Student: The target is GAR1, a subunit of the H/ACA ribonucleoprotein complex, from Methanohalophilus.

Target sequence: MKRLGTVSSIDGQGKLVIRAAEGLTSGSLKDLPRIGSVVMDQKVKRIGKVSSVIGPVSSPYVVVKVAKSVSFSELKACVNQKLYVK

Starting minibinder: QELPEEKRSELYLVFKEMVREGKVEEYQYFLLDEEIKKYLPKPLEMEVEGVEFEISKEGMRVVKRN

This is the structural model for those sequences.
Amino acid sequence: MKRLGTVSSIDGQGKLVIRAAEGLTSGSLKDLPRIGSVVMDQKVKRIGKVSSVIGPVSSPYVVVKVAKSVSFSELKACVNQKLYVK
Amino acid sequence: QELPEEKRSELYLVFKEMVREGKVEEYQYFLLDEEIKKYLPKPLEMEVEGVEFEISKEGMRVVKRN
């Protein structure tokens, strides 16, 4: 698993905004998360899929569309937690 | 053609975080996914929390702060 970043915020529409890990902007395509990549927590539980990669080149954000199986309370618990991609 | 509503909402969420985290600069190079880039022959404009943004192929700039 590759570290994606830290959850900055959630919304009421089932989205997470993640501050991307610093190594993701080194300019290599394999360092950037691909849209549709499966996102997991540190226990390898599926949280959702990458929907967008947006933001300053030096500090990008990743938007994740959360899986329906993840409750809002679980989603709130993700704030400030690290997430990962396969 | 217009940017899909889901992509526009995701762009809004990111800009809101940028404003709240103090990461808004007058000009900066900007990453956009391919589904947003399709709409960038015309610059995209968006107002978030009193800041007007313009996004183009060249990057992001602040148009106005209210």

All structures and binding effects here are computed, and none has been measured in an experiment.

What does E21S+L31E do to the starting design, our first template?

Tutor: It is predicted to weaken binding. In the binder's first helix, E21 loses a salt bridge to target R19 and hydrogen bonds to S8 and Y61. On the binder's strand, E31 keeps the backbone hydrogen bond to target G55, but trades leucine's packing against V57 and P60 for contact with L29. Either edit could be responsible.

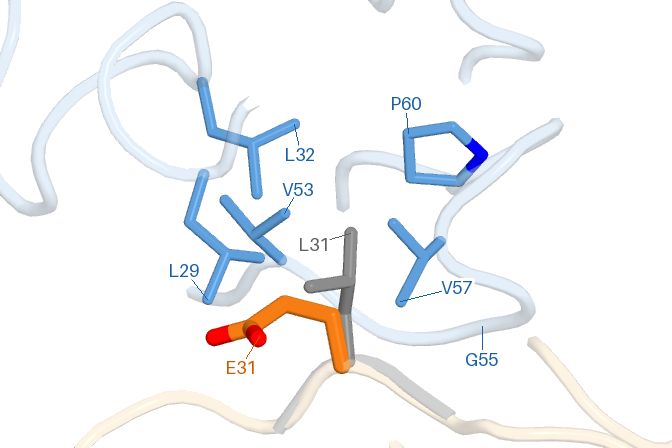
L31E with target L29, G55, V57 and P60; the old side chain is gray, the new one orange and the target's residues blue. Dashes in these pictures mark polar contacts in a single prediction; some don't hold up in repeat predictions, and the text doesn't count them.

Student: What about E10D?

Tutor: Predicted binding is unchanged. The shorter acid in the first helix still forms the salt bridge to target K15 and the hydrogen bonds to S51 and S52, so either length seems to serve.

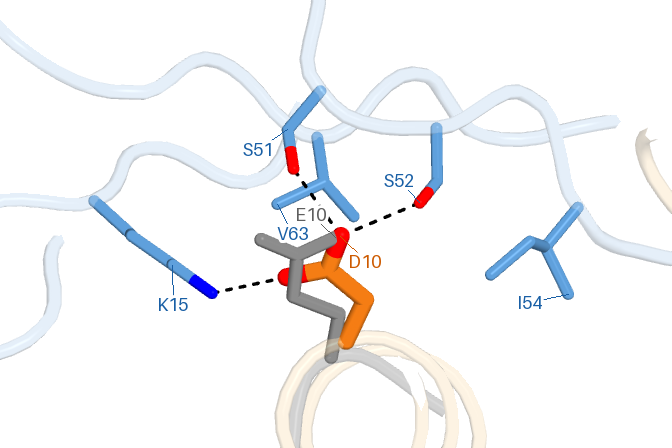
E10D with target K15, S51, S52 and V63.

Student: And L31D?

Tutor: The modelled interaction gets much weaker. The binder shifts, and D31 hydrogen-bonds through its backbone to target V53 instead of G55. Binder E6 and K7 lose polar contacts too. A short, charged side chain probably suits the nonpolar patch at target V57 and P60 poorly.

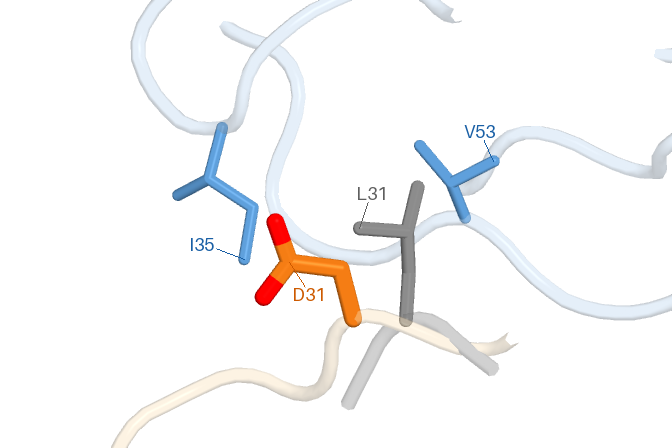
L31D with target I35 and V53, the old binder laid onto the new pose.

Student: How does V14Y+E17H fare?

Tutor: Predicted binding is sharply reduced, and the binder has no reliable placement. In the template's first helix, V14 rests against target I54 and Y61, while E17 hydrogen-bonds to S8 and S9. Tyrosine may crowd the interface and histidine may miss the serines, but there are no trustworthy new contacts to tell us.

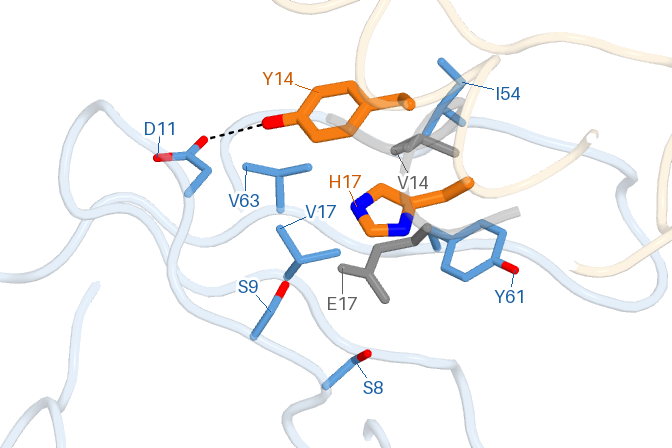
V14Y+E17H with target S8, S9, I54 and Y61.

Student: What happens with E21H?

Tutor: It is predicted to be neutral. Histidine only grazes target S8, giving up the bonds to S8, R19 and Y61. Those appear dispensable, which points toward L31E as the trouble in the first step, though serine is never tested alone.

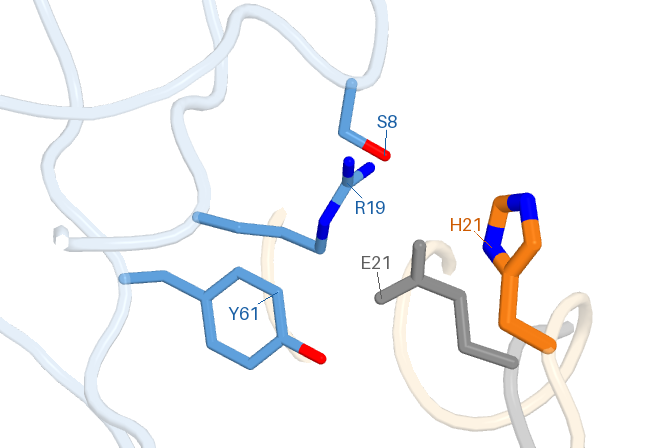
E21H with target S8, R19 and Y61.

Student: And E6R+L32I?

Tutor: Predicted binding stays about the same. E6, early in the first helix, has salt bridges to target K15 and K65 that arginine cannot make, yet they seem to count for little, perhaps because water competes for them. Binder position 32, on the strand, hardly meets the target with either residue.

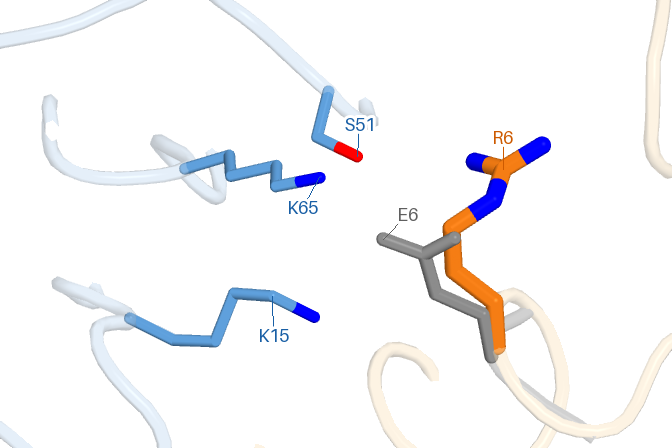
E6R with target K15, S51 and K65.

Student: What does L11A do?

Tutor: It is predicted to be deleterious. L11 lies in the first helix against target I54, which alanine scarcely reaches. This single edit suggests that covering I54 with a sizeable hydrophobic side chain matters.

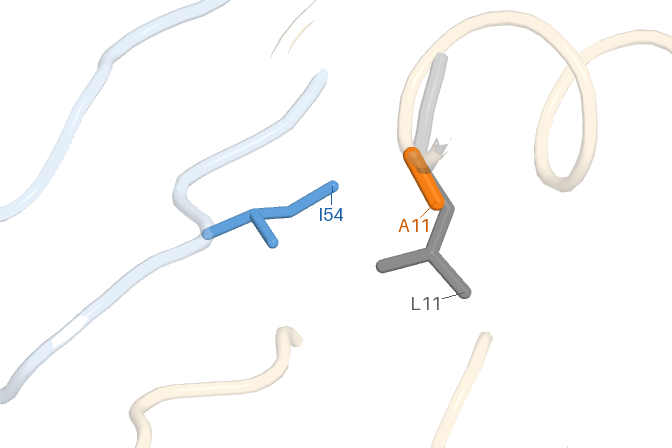
L11A with target I54.

Student: How about V14I+I36V?

Tutor: Predicted binding is weaker. I14 still contacts target I54 and Y61, but V36, in the binder's second helix, no longer reaches I54. Binder E6, K7 and E10 also each lose a polar contact. Less cover on I54 or extra bulk at position 14 could explain it.

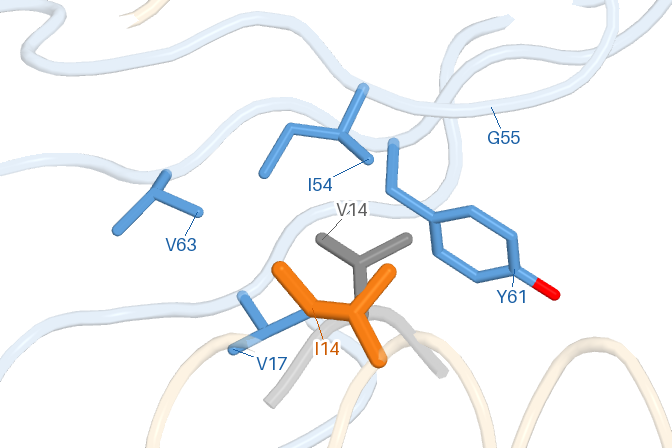
V14I with target I54 and Y61.

Student: And E17W+I36V?

Tutor: The modelled interaction gets weaker. Tryptophan keeps the hydrogen bond to target S9 and packs against Y61, but loses the bond to S8, and the binder shifts. V36 again falls short of target I54. That makes I36V a suspect, although both of its partner edits could do harm themselves.

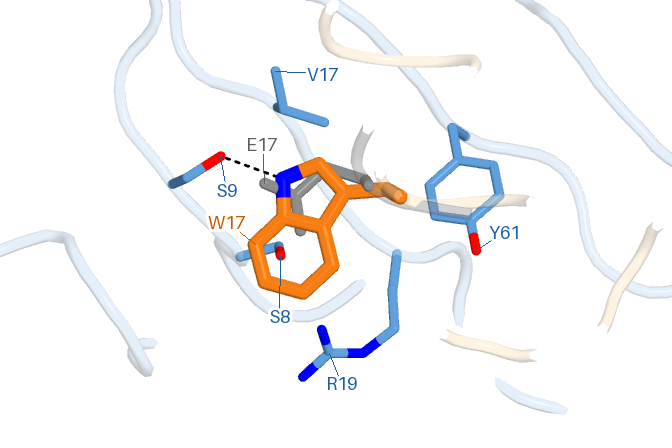
E17W with target S8, S9 and Y61.

Student: What about Y29P?

Tutor: It is predicted to strengthen binding, and this design becomes the template. In the loop before the binder's strand, proline keeps tyrosine's packing and backbone hydrogen bond with target V57. Elsewhere, binder R20 gains a hydrogen bond to the backbone of target S8, and L31 reaches target L29. Proline restricts the backbone, so it may hold the loop in a shape suited to the target.

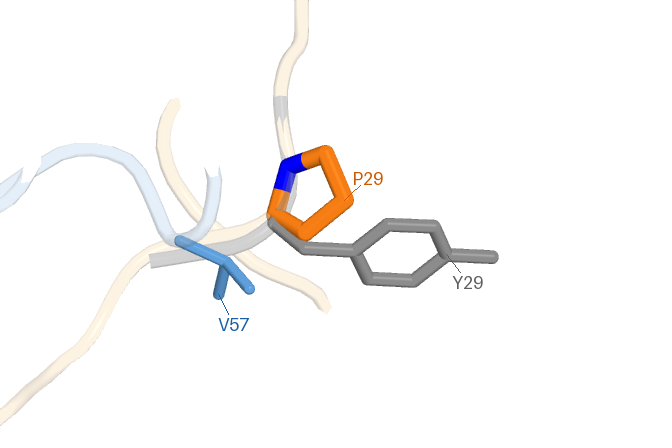
Y29P with target V57.

Student: How does K23V compare?

Tutor: Predicted binding is essentially unchanged. Lysine, in the loop after the first helix, hydrogen-bonds to target S59, whereas valine merely brushes Y61. Binder R20's new bond also disappears, so neither bond looks essential.

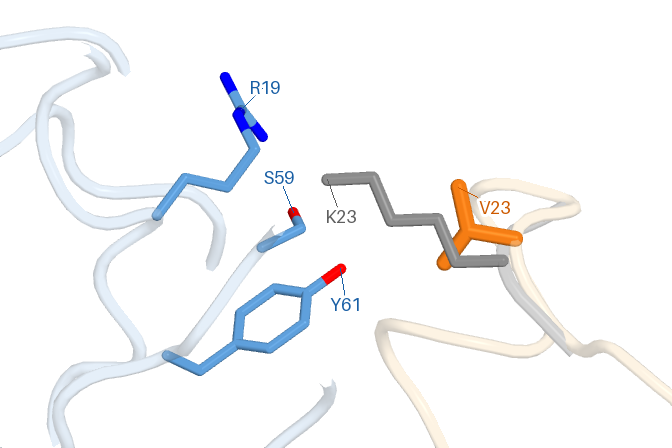
K23V with target S59 and Y61.

Student: And K7R+M18F?

Tutor: This pair is predicted to weaken binding. In the first helix, K7 hydrogen-bonds to target S52 and the backbone of S51, while arginine bonds only to S51. F18 meets target P56 and Y61 as methionine does, though a rigid ring may fit less comfortably. The two effects cannot be separated.

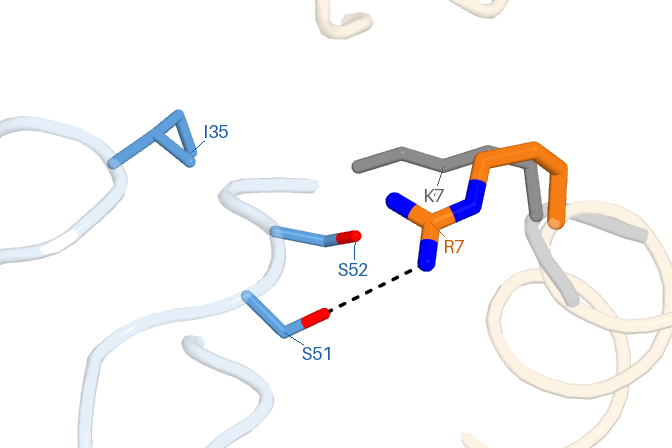
K7R with target S51 and S52.

Student: What does E17P+D33S do?

Tutor: Predicted binding is reduced. P17 retains contact with target Y61 but loses the hydrogen bonds to S8 and S9 and the packing on V17. Proline also tends to disrupt a helix. In the loop after the binder's strand, S33 gives up aspartate's contact with target I35, so both edits may contribute.

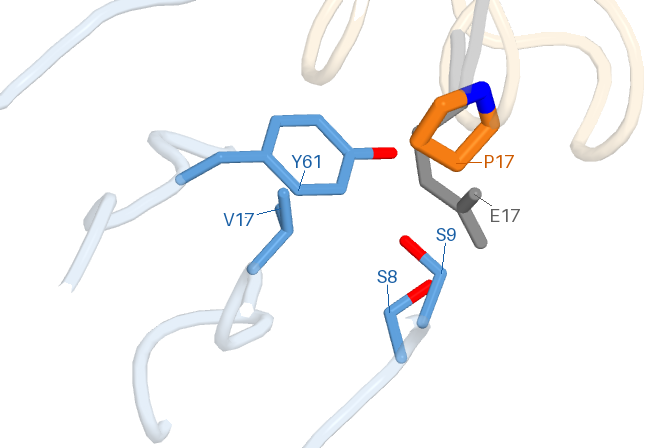
E17P with target S8, S9, V17 and Y61.

Student: How about M18L+F30W?

Tutor: Predicted binding is far weaker. L18 still touches target P56 and Y61, and W30, on the binder's strand, still lies against I54, G55 and P56. These contacts do not explain so large a loss. The spot may be sensitive to shape, with a branched leucine or a larger ring fitting badly.

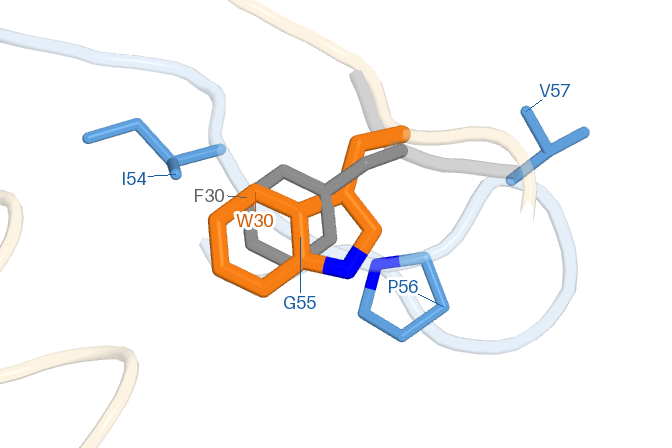
F30W with target I54, G55 and P56.

Student: And L31M+L32F?

Tutor: Together they are predicted to be neutral. M31 preserves the backbone bond to target G55 and the packing against target L29, L32, V57 and P60. Unlike the acids, methionine keeps this position hydrophobic, which is probably why it is tolerated. Binder F32 adds contact with target I54 without evident benefit.

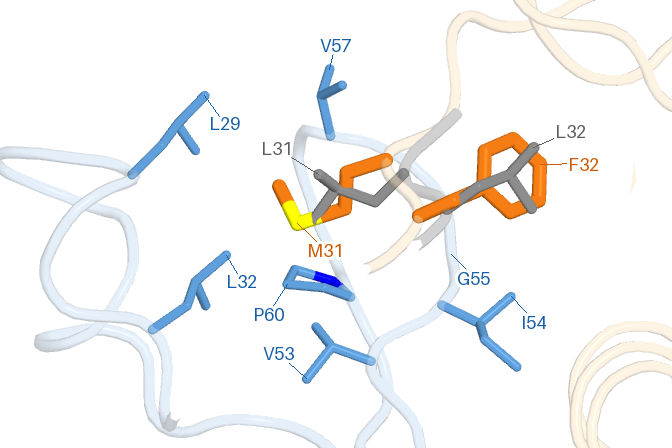
L31M+L32F with target L29, L32, I54, G55, V57 and P60.

Student: What happens with L11I+L32V?

Tutor: The modelled interaction gets stronger, and both edits enter the template. I11 packs against target I54 as leucine does, and V32 remains at the fringe of V53 and I54. Binder L31 exchanges contact with target P60 for V53, and D33 gains a backbone hydrogen bond to V53. Valine favors strands and may help, or isoleucine may fit better. That D33 bond also appears in neutral steps, so it is not a sufficient explanation.

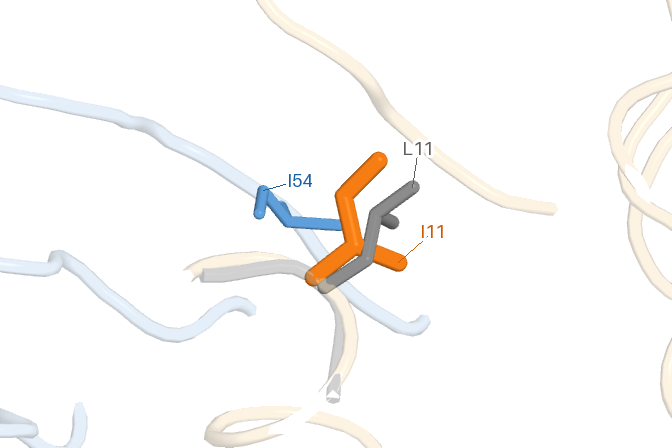
L11I with target I54.

Student: And E10D+F15L?

Tutor: Predicted binding is improved, so both edits join the template. D10 keeps glutamate's contacts with target K15, S51, S52 and V63. Binder position 15, in the first helix, has no lasting target contact before or after, so the contacts leave the gain unexplained. E10D alone is neutral on the starting design, which hints that F15L helps through the binder's own packing, but the template has changed since then.

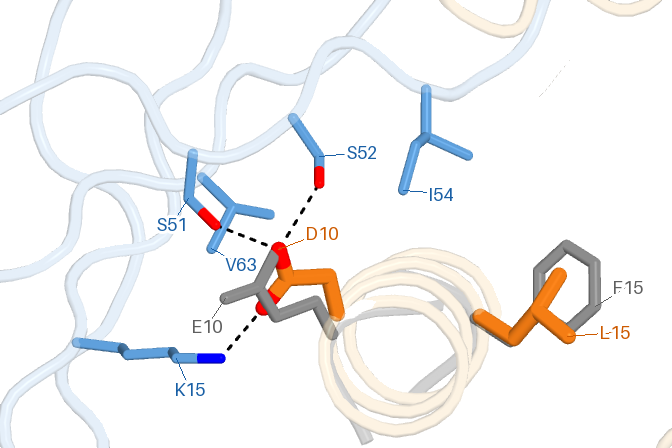
E10D+F15L with target K15, S51, S52 and V63.

Student: Which design is best overall?

Tutor: This last one, carrying E10D+L11I+F15L+Y29P+L32V. Its predicted binding is much stronger than the starting design's, and its interface is modelled with confidence.

Final sequence: QELPEEKRSDIYLVLKEMVREGKVEEYQPFLVDEEIKKYLPKPLEMEVEGVEFEISKEGMRVVKRN

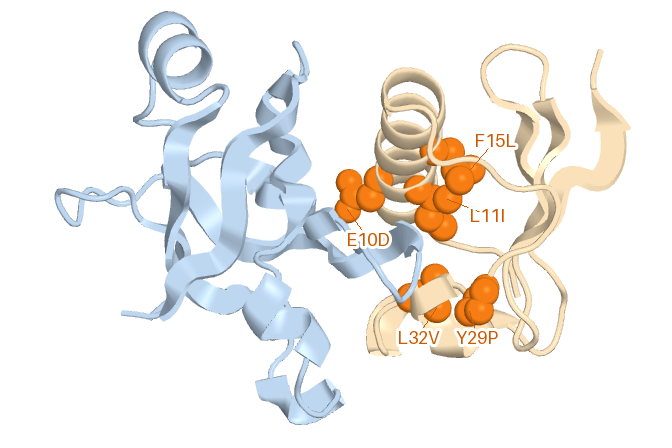
The whole final complex, with the target pale blue, the binder pale orange and the side chains that differ from the start as orange spheres.

Student: So what does this target want from a binder?

Tutor: The predictions favor hydrophobic cover over target I54, G55, P56 and Y61, supplied by binder I11, V14, M18, F30 and I36. They also favor backbone pairing along target V53 to V57, with proline at binder position 29 and leucine or methionine at 31. Among the binder's polar residues, they support keeping an acid at 10 for target K15, S51 and S52, along with K7 for those serines and E17 for S8 and S9. The binder's charged residues at 6, 21 and 23 appear more replaceable.

They argue most directly against an acid at binder position 31 and against shrinking 11 to alanine. More bulk at 14 or 30, a shorter residue at 36, and replacements at 7, 17, 18 or 33 also accompany weaker predicted binding, but only in paired edits, so those cautions are less certain.